The target is the protein with UniProt accession O27280.

Target sequence: MDSMNVPEVLEIKRIVEESESVKTFIFSWDFRREVRPGQFVMVWDFRDEKPMSVSLIDPVRSEIGISIRRVGEFTDRVHGLSEGDLLGIRGPYGRGFELMGRDILLVGGGIGMAPLAALADEATARGMRVDALVAARTADELLFLDRLEAAGVNISTCTDDGSCGFKGFAHERLLTLEENHDMAAVCGPEPMMFQVMRILDERDVPAQLSLERYMKCAVGICGQCCLDDTGFRVCAEGPVFWSQELSRVREFGRYRRDPAGRRVPW

Starting antibody Fv, numbered sequentially along each chain: VH: QVQLVQSGAEVKKPGSSVKVSCKASGGTFRSYYISWVRQAPGQGLEWMGRIIPRFGKANYAQKFQGRVTITADKSTSTAYMELSSLRSEDTAVYYCARDDQYEGYFDPWGQGTAVTVSS VL: DIQMTQSPSSLSASVGDRVTITCRASQSISSYLSWYQQKPGKAPKLLIYAASSLQSGVPSRFSGSGSGTDFTLTITSLQPEDFATYYCQQSYDTPRTFGQGTKVEIK

Predicted complex (target, then binder):
């Protein structure tokens, strides 16, 4: 069995508190296992295992950062950990973002900014111009603003309640932005990503979108992460898809499936 | 173009306390980590602690644990450092500085607040 | 606590000289090291972060190098405004700690 598929027990080196509900956990990482922005890892707390996006990739220091939003029992337990505590990490898994051109637009909602922050670091390191639209429900939930600014990213913000930046949804703000990007990368709530994808498609901007689905094996065996219509496995063929790949998926942005497999509206 | 402006110099007696303010302008104060660093006359720099204003969470160097309190008021974009049970060796210039979340460098710094403790 | 030791504690140099200041950490700090310049009566000014990254607005005659335990600040052509005290600082762990300083004087 590939050693990447067995959790490695790693010590938490540092914790960065990104918001009240989001922490970034930093680990030493052997970059013989390459990591790309948009790939994910399975995080094991010795009871349960969940997919998490990599938000920091630092080969020079041999470090990765994994950003985790507190949303339930697993993430509550992980948020209760301290530097020096242990977690199991297996991966990375999935297909990452591909960079092209000179000008990139990032559109992130909530924790969806995590993989985009890693991509922003790579894009700026390549000399690309990076614009980011960072969305959240409130100002206190906007993520990575200081980090993005320090990297030279041009930031626009929007909040549902108008507490910071444009009052409204990310796709509404996008309609008011210039249309001069070579590509876009999108990650966040699926309804947001669907609306953003439609605008970018009308503008002929190549777009890559990162999807989330229920995962168990993360290596494509169990089928829990499959998309309707195409059979694409989010853990193997994704989580990053081109917009034209998703245009064949009627499920995307329209409904989800609960753990029993039933269709439920978004 | 973040700027940090500190309160004015103070002269204190041993056993009293001092509270220094650090008002931020530019950027979003809630997003800052704010550190406090002191420098005794002719001496080097000594980190005292920091606050994350978004959460009101403060961490202190062990040397100052129990004597220092660091707080923030988000409505006024102001951080405060209070040092109690002052001694003559607490005579120093006290700086606030924006503390980078990832790299941990300090930039910008406040202009400093001279505190003199004399009997 | 991580102890930071600078060398030398002071030096005399002329305008145009190449100046080298070293900083040694008591344990590996990876590249979590910053350099500051401080003039009398003024707050420190950030020069270098992440061991070698030049802060915006800092002249290119300043450079930093090193990782692990041994770090170097270099000024390739000393200018009149560079006579100051220089400090290193680790950010690998808490408490944050500084070197004792290196005073660069005109001679």
């Amino acid at each position: 069995m590939d050693s990447m598929n067995v959790p490695e027990v790693l010590e938490i080196k540092r914790i960065v508190e990104e918001s009240e509900s989001v922490k970034t956990f930093i680990f030493s990482w052997d970059f013989r296992r390459e990591v790309r922005p948009g790939q994910f890892v399975m995080v094991w707390d010795f009871r349960d295992e969940k997919p998490m996006s990599v938000s920091l990739i630092d080969p020079v220091r041999s470090e990765i950062g994994i950003s985790i939003r507190r949303v339930g029992e697993f993430t509550d337990r992980v948020h209760g950990l301290s530097e020096g505590d242990l977690l199991g990490i297996r991966g990375p898994y999935g297909r990452g973002f591909e960079l092209m051109g000179r000008d990139i637009l990032l559109v992130g909602g909530g924790i969806g900014m995590a993989p985009l922050a890693a991509l922003a670091d790579e894009a700026t390191a390549r000399g690309m111009r990076v614009d980011a639209l960072v969305a959240a429900r409130t100002a206190d939930e906007l993520l990575f603003l200081d980090r993005l600014e320090a990297a030279g990213v041009n930031i626009s913000t929007c909040t549902d309640d108008g507490s910071c930046g444009f009052k409204g949804f990310a796709h509404e703000r996008l309609l008011t932005l210039e249309e001069n990007h070579d590509m876009a990368a999108v990650c966040g709530p699926e309804p947001m990503m669907f609306q953003v994808m439609r605008i970018l498609d009308e503008r002929d901007v190549p777009a890559q979108l990162s999807l989330e689905r229920y995962m168990k094996c993360a290596v494509g065996i169990c089928g829990q992460c499959c998309l309707d219509d195409t059979g694409f496995r989010v853990c193997a063929e994704g989580p990053v898809f081109w917009s034209q790949e998703l245009s064949r998926v009627r499920e995307f942005g329209r409904y989800r499936r609960d753990p029993a497999g039933r269709r439920v509206p978004w | 173009q973040v700027q940090l402006v500190q309160s004015g110099a103070e002269v204190k007696k041993p056993g009293s306390s001092v509270k220094v303010s650090c008002k931020a302008s530019g950027g979003t104060f809630r997003s800052y980590y704010i550190s406090w660093v002191r420098q005794a006359p002719g001496q080097g720099l000594e980190w005292m602690g920091r606050i994350i204003p978004r959460f009101g969470k403060a961490n202190y160097a062990q040397k100052f644990q129990g004597r220092v309190t660091i707080t923030a008021d988000k409505s006024t974009s102001t951080a405060y450092m209070e040092l109690s049970s002052l001694r003559s060796e607490d005579t120093a210039v006290y700086y606030c500085a924006r503390d980078d979340q990832y790299e941990g460098y300090f930039d910008p710094w406040g202009q400093g607040t001279a505190v003199t403790v004399s009997s | 606590d991580i102890q930071m030791t600078q060398s030398p504690s002071s030096l005399s140099a002329s305008v145009g000289d190449r100046v080298t200041i070293t900083c040694r950490a008591s344990q590996s700090i990876s590249s979590y090291l910053s350099w500051y310049q401080q003039k009398p009566g003024k707050a420190p000014k950030l020069l270098i972060y992440a061991a070698s990254s030049l802060q915006s607005g800092v002249p290119s005659r300043f450079s930093g190098s090193g990782s692990g335990t041994d770090f170097t600040l270099t000024i390739t052509s000393l200018q009149p405004e560079d006579f100051a005290t220089y400090y290193c600082q680790q950010s690998y762990d808490t408490p944050r700690t500084f070197g004792q300083g290196t005073k660069v004087e005109i001679k």

Every structure, gain, loss and neutral effect described here is computed rather than measured.

## Step 1: Heavy 33 and light 32

With heavy p.Tyr33Met and light p.Tyr32Val, computed binding goes down sharply, and both are discarded. Heavy Tyr33 has no lasting target contact, whereas light Tyr32 hydrogen-bonds to target Arg14 and Glu63 and rests against Arg61. Losing that ring may be the cost, but the variant cannot be placed reliably enough to tell.

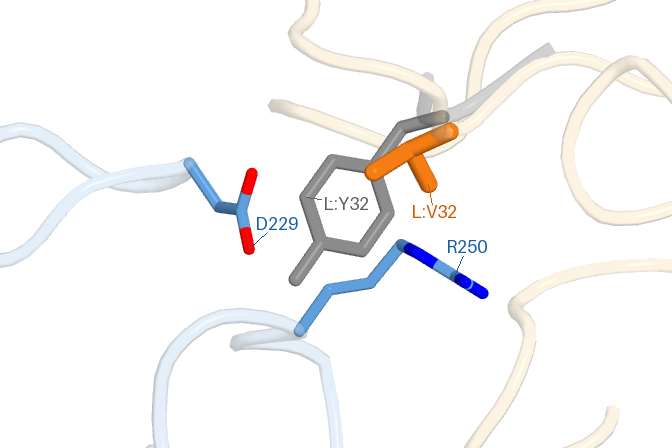
Light p.Tyr32Val, with the old binder overlaid on the new pose: old side chain gray, new orange, target Asp229 and Arg250 blue. Throughout, dashed lines are the polar contacts of just the one model drawn; a bond that most other predictions lack is treated as absent in the text.

## Step 2: Heavy 33 and 55

The pair heavy p.Tyr33Ala and p.Phe55Trp outperforms the start in silico and enters the parent sequence, on which the next substitutions are made. Heavy 33 still makes no stable contact. Heavy Trp55 keeps target Glu17 but trades Ser19 and Glu20 for Kys23's neighborhood, lying against Lys23. Backbone hydrogen bonds disappear elsewhere, so the contacts leave the gain unexplained.

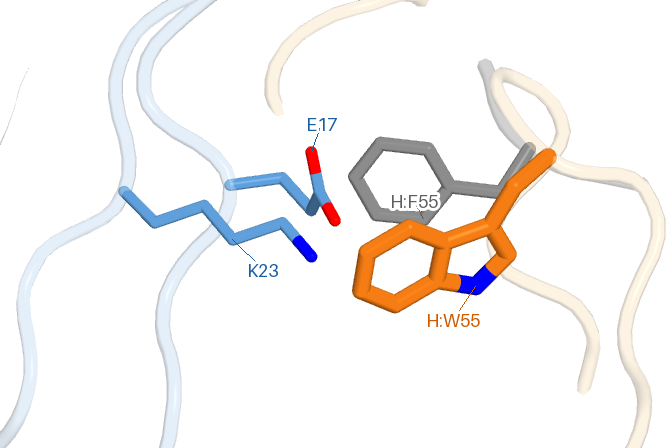
Overlay of heavy p.Phe55Trp beside target Glu17 and Lys23.

## Step 3: Heavy 55 and light 96

Combining heavy p.Trp55Phe with light p.Arg96Tyr is predicted to be neutral, so the parent sequence stands. The phenylalanine returns to target Glu17, Ser19 and Glu20. Light Tyr96 only grazes target Arg14, and removing the positive charge beside that arginine brings no evident advantage in this pairing.

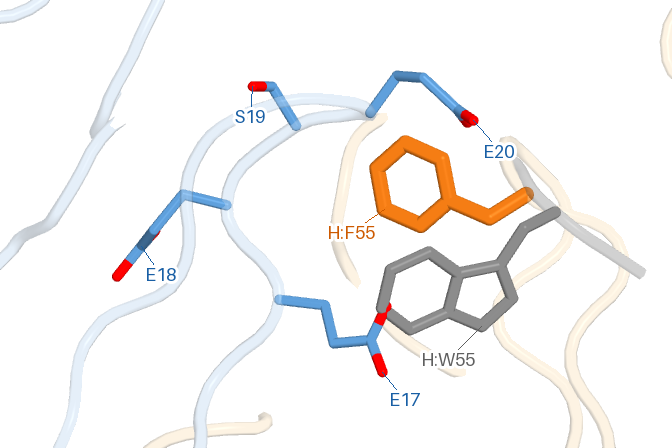
Overlay of heavy p.Trp55Phe along target Glu17 to Glu20.

## Step 4: Heavy 55 and light 91

When heavy p.Trp55Phe comes with light p.Ser91Asp, the modelled interaction gets much weaker, and the pair is dropped. Light Asp91 keeps a backbone hydrogen bond to target Arg14 and adds a salt bridge, but the antibody shifts. Since heavy Phe55 is tolerated in step 3, suspicion falls on the aspartate, whose charge may be costly to bury.

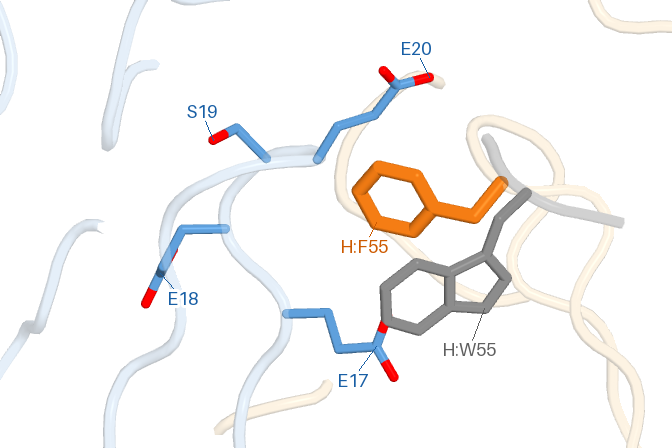
Heavy p.Trp55Phe, overlaid on the new pose, with target Glu17 to Glu20.

## Step 5: Heavy 31 and 55

Heavy p.Ser31Thr and p.Trp55Phe together send computed binding up, and both are kept. Where heavy Ser31 merely brushes the target, Thr31 hydrogen-bonds to target Asp146. Neighboring heavy Arg30 gains salt bridges to target Asp146 and Glu149, while heavy Phe55 resumes its original contacts. Closer engagement of this acidic helix plausibly explains the gain, though neither substitution is tested alone.

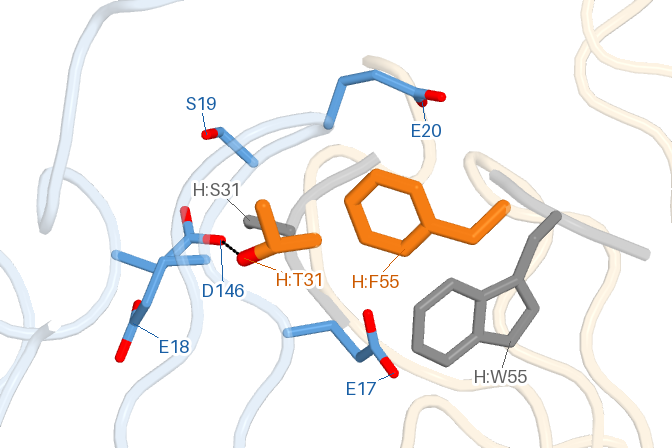
Overlay of heavy p.Trp55Phe and p.Ser31Thr with target Glu17 to Glu20 and Asp146.

## Step 6: Heavy 32

Heavy p.Tyr32His leaves computed binding about level and is not adopted. Both rings lie against target Asp146, and histidine adds a hydrogen bond, which may only repay the cost of displacing water.

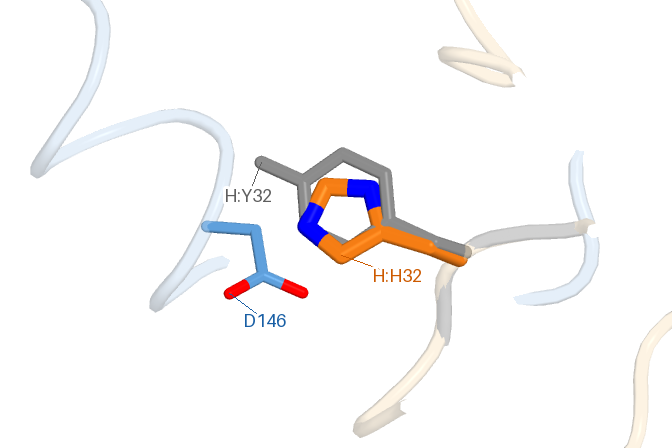
Heavy p.Tyr32His next to target Asp146.

## Step 7: Heavy 31 and 59, light 96

A variant carrying heavy p.Thr31Ser, heavy p.Asn59Arg and light p.Arg96Leu underperforms in silico and is set aside. Heavy Arg59 forms a new salt bridge with target Glu83, while light 96 holds no stable contact before or after. Heavy Ser31 gives up the hydrogen bond to target Asp146, a loss that may outweigh the bridge.

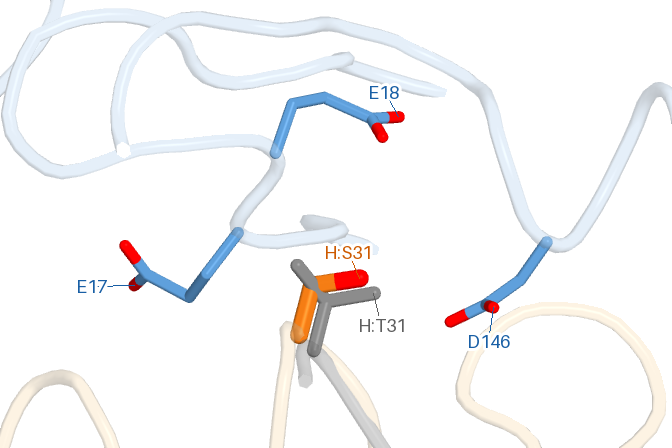
Heavy p.Thr31Ser with target Glu17, Glu18 and Asp146.

## Step 8: Heavy 28 and 31

Pairing heavy p.Thr28Ile with p.Thr31Ser is predicted to be strongly deleterious, so neither is retained. Heavy Ile28 newly reaches target Leu145 and Cys164. However, the hydrogen bond to target Asp146 is lost again, and heavy Arg30 leaves target Asp146 and Glu149 for Asp140. The added hydrophobic contact seems a poor exchange for that polar network.

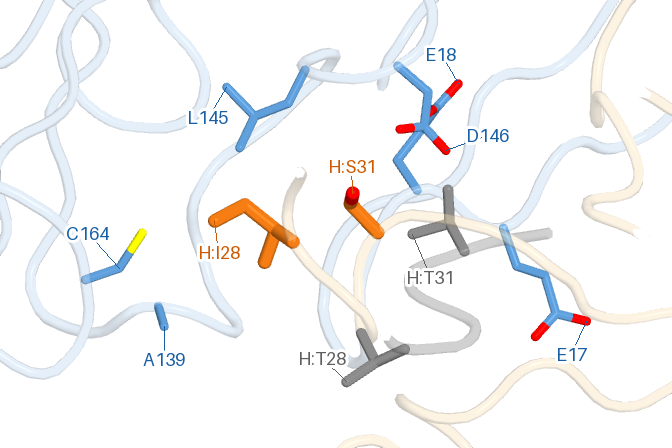
Heavy p.Thr31Ser and p.Thr28Ile with target Leu145, Asp146 and Cys164.

## Step 9: Heavy 33 and 57, light 93

With heavy p.Ala33Gly, heavy p.Lys57Arg and light p.Asp93Tyr, the modelled interaction gets stronger, and all three join the parent sequence. Heavy Arg57 preserves the salt bridge to target Glu17 and now also presses against it, despite positive target Lys23 nearby. The broad guanidinium group may help, but the other two positions, lacking stable contacts before or after, could act indirectly.

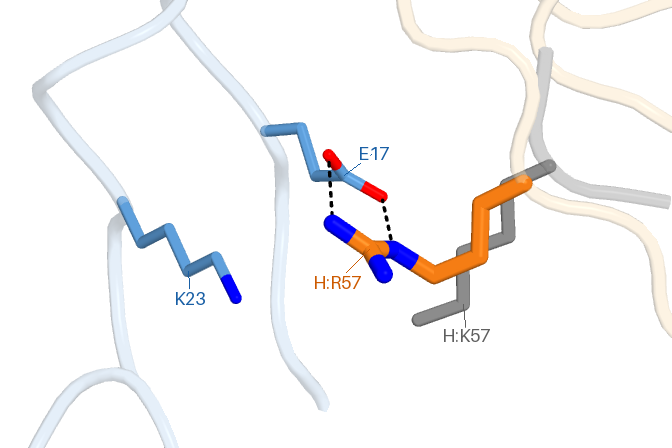
Heavy p.Lys57Arg near target Glu17 and Lys23.

## Step 10: Light 30

Light p.Ser30Asn roughly matches the parent sequence in silico and is not taken up. Serine skims target Arg61, whereas asparagine settles against it and hydrogen-bonds to its backbone. Heavy Gln101 meanwhile loses a backbone hydrogen bond to target Arg14, possibly cancelling the benefit.

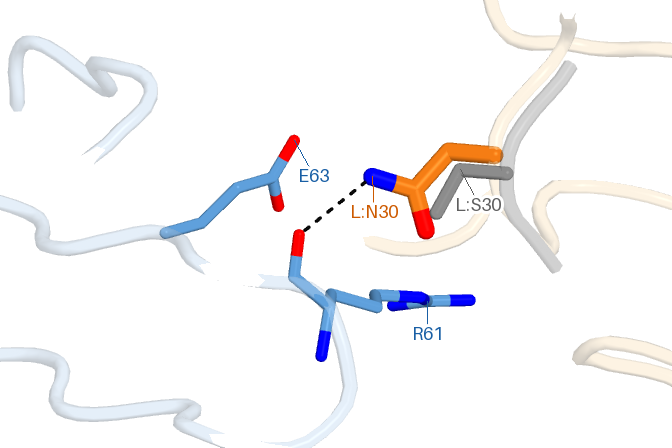
Light p.Ser30Asn with target Arg61 and Glu63.

## Step 11: Light 31

After light p.Ser31Ile, computed binding goes down, so serine stays. Isoleucine touches target Arg61 but loses both the side-chain and backbone hydrogen bonds to it. This suggests that the site needs a polar partner.

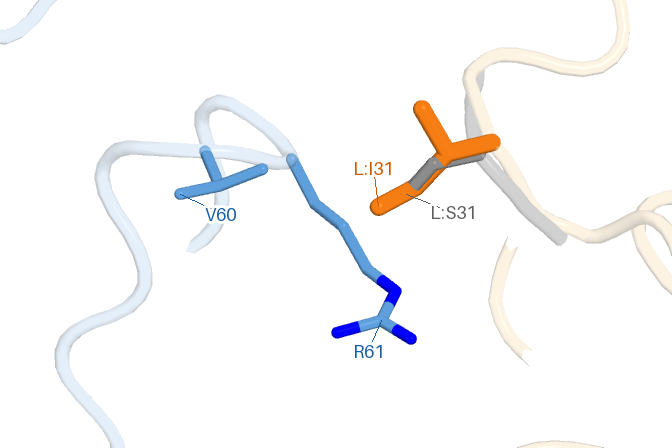
Light p.Ser31Ile beside target Val60 and Arg61.

## Step 12: Light 30 and 92

Together, light p.Ser30Asn and p.Tyr92Asp are predicted to be neutral and go no further. Light Asn30 again engages target Arg61. Light Asp92 replaces tyrosine's hydrogen bond and packing at target Lys13 with salt bridges to Lys13 and Arg14. Repulsion from target Glu63 and lost backbone hydrogen bonds to Arg14 may offset them.

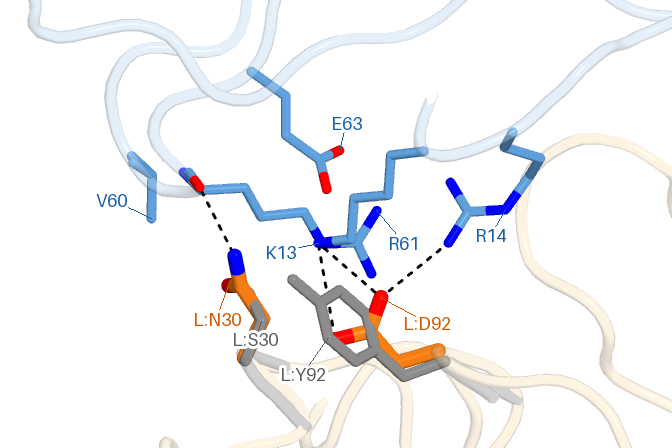
Light p.Tyr92Asp and p.Ser30Asn with target Lys13, Arg14, Arg61 and Glu63.

## Step 13: Heavy 55 and light 31

Under heavy p.Phe55Thr and light p.Ser31Asn, the modelled interaction holds steady, and the parent sequence is unchanged. Threonine loses touch with target Glu20 but hydrogen-bonds to Glu17. Asparagine, unlike isoleucine, retains a hydrogen bond to target Arg61. Elsewhere, gains at target Glu18 and Ser19 may balance losses at Arg14.

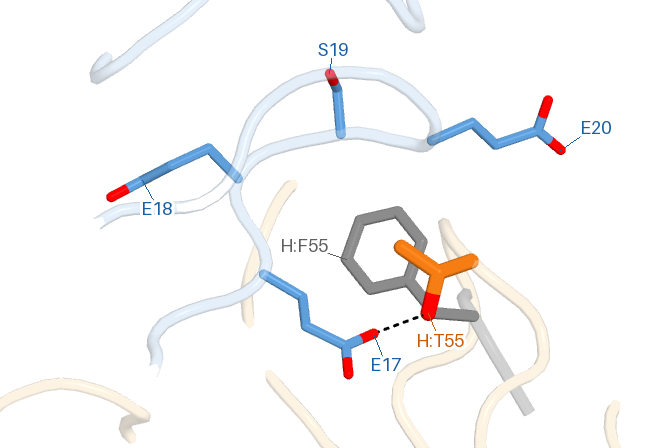
Heavy p.Phe55Thr along target Glu17 to Glu20.

## Step 14: Heavy 55 and light 30

Heavy p.Phe55Thr with light p.Ser30Asn is predicted to be slightly beneficial, and both are kept. Their hydrogen bonds to target Glu17 and the Arg61 backbone recur, and heavy Arg54 gains bonds to the backbone of target Glu18 and Leu142. Since light Asn30 alone is neutral, threonine appears to tip the balance in this background.

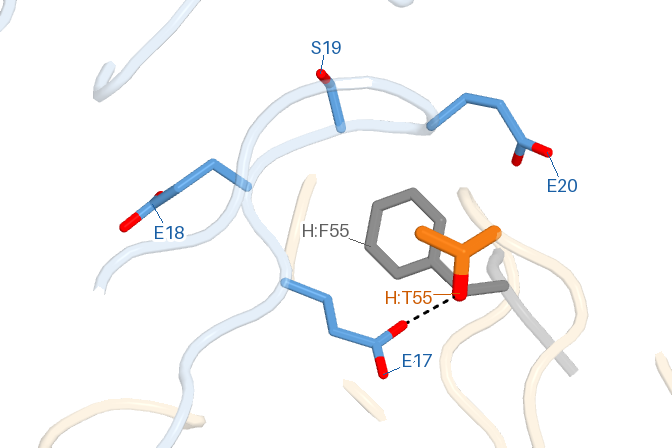
Heavy p.Phe55Thr with target Glu17, Glu18, Ser19 and Glu20.

## What the predictions favor

The step 14 design is the best overall and far outperforms the start in silico. It carries heavy p.Ser31Thr, p.Tyr33Gly, p.Phe55Thr and p.Lys57Arg, plus light p.Ser30Asn and p.Asp93Tyr.

Final sequence: VH: QVQLVQSGAEVKKPGSSVKVSCKASGGTFRTYGISWVRQAPGQGLEWMGRIIPRTGRANYAQKFQGRVTITADKSTSTAYMELSSLRSEDTAVYYCARDDQYEGYFDPWGQGTAVTVSS VL: DIQMTQSPSSLSASVGDRVTITCRASQSINSYLSWYQQKPGKAPKLLIYAASSLQSGVPSRFSGSGSGTDFTLTITSLQPEDFATYYCQQSYYTPRTFGQGTKVEIK

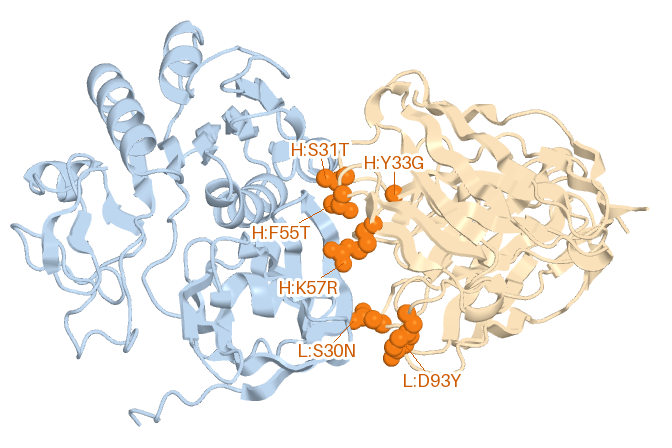
The final complex, with the target pale blue, the binder pale orange and side chains differing from the start as orange spheres.

On the heavy chain, the predictions favor positive charges and hydroxyl groups facing the target's acids. Heavy Arg30 and Thr31 meet the helix bearing target Asp146 and Glu149, while heavy Thr55 and Arg57 meet target Glu17, although aromatic rings also fit at heavy 55. Heavy Gln101 and Tyr102, never varied, cover target Val16 and its neighbors, and heavy 33 can be small.

On the light chain, they favor small polar residues at 30 and 31 for target Arg61, and keeping light Tyr32 against target Arg14, Arg61 and Glu63.

They argue against isoleucine at light 31 and, from combined substitutions only, against serine at heavy 31, valine at light 32 and aspartate at light 91. An extra salt bridge or hydrogen bond does not reliably raise computed binding, especially when the pose or existing polar contacts are disturbed.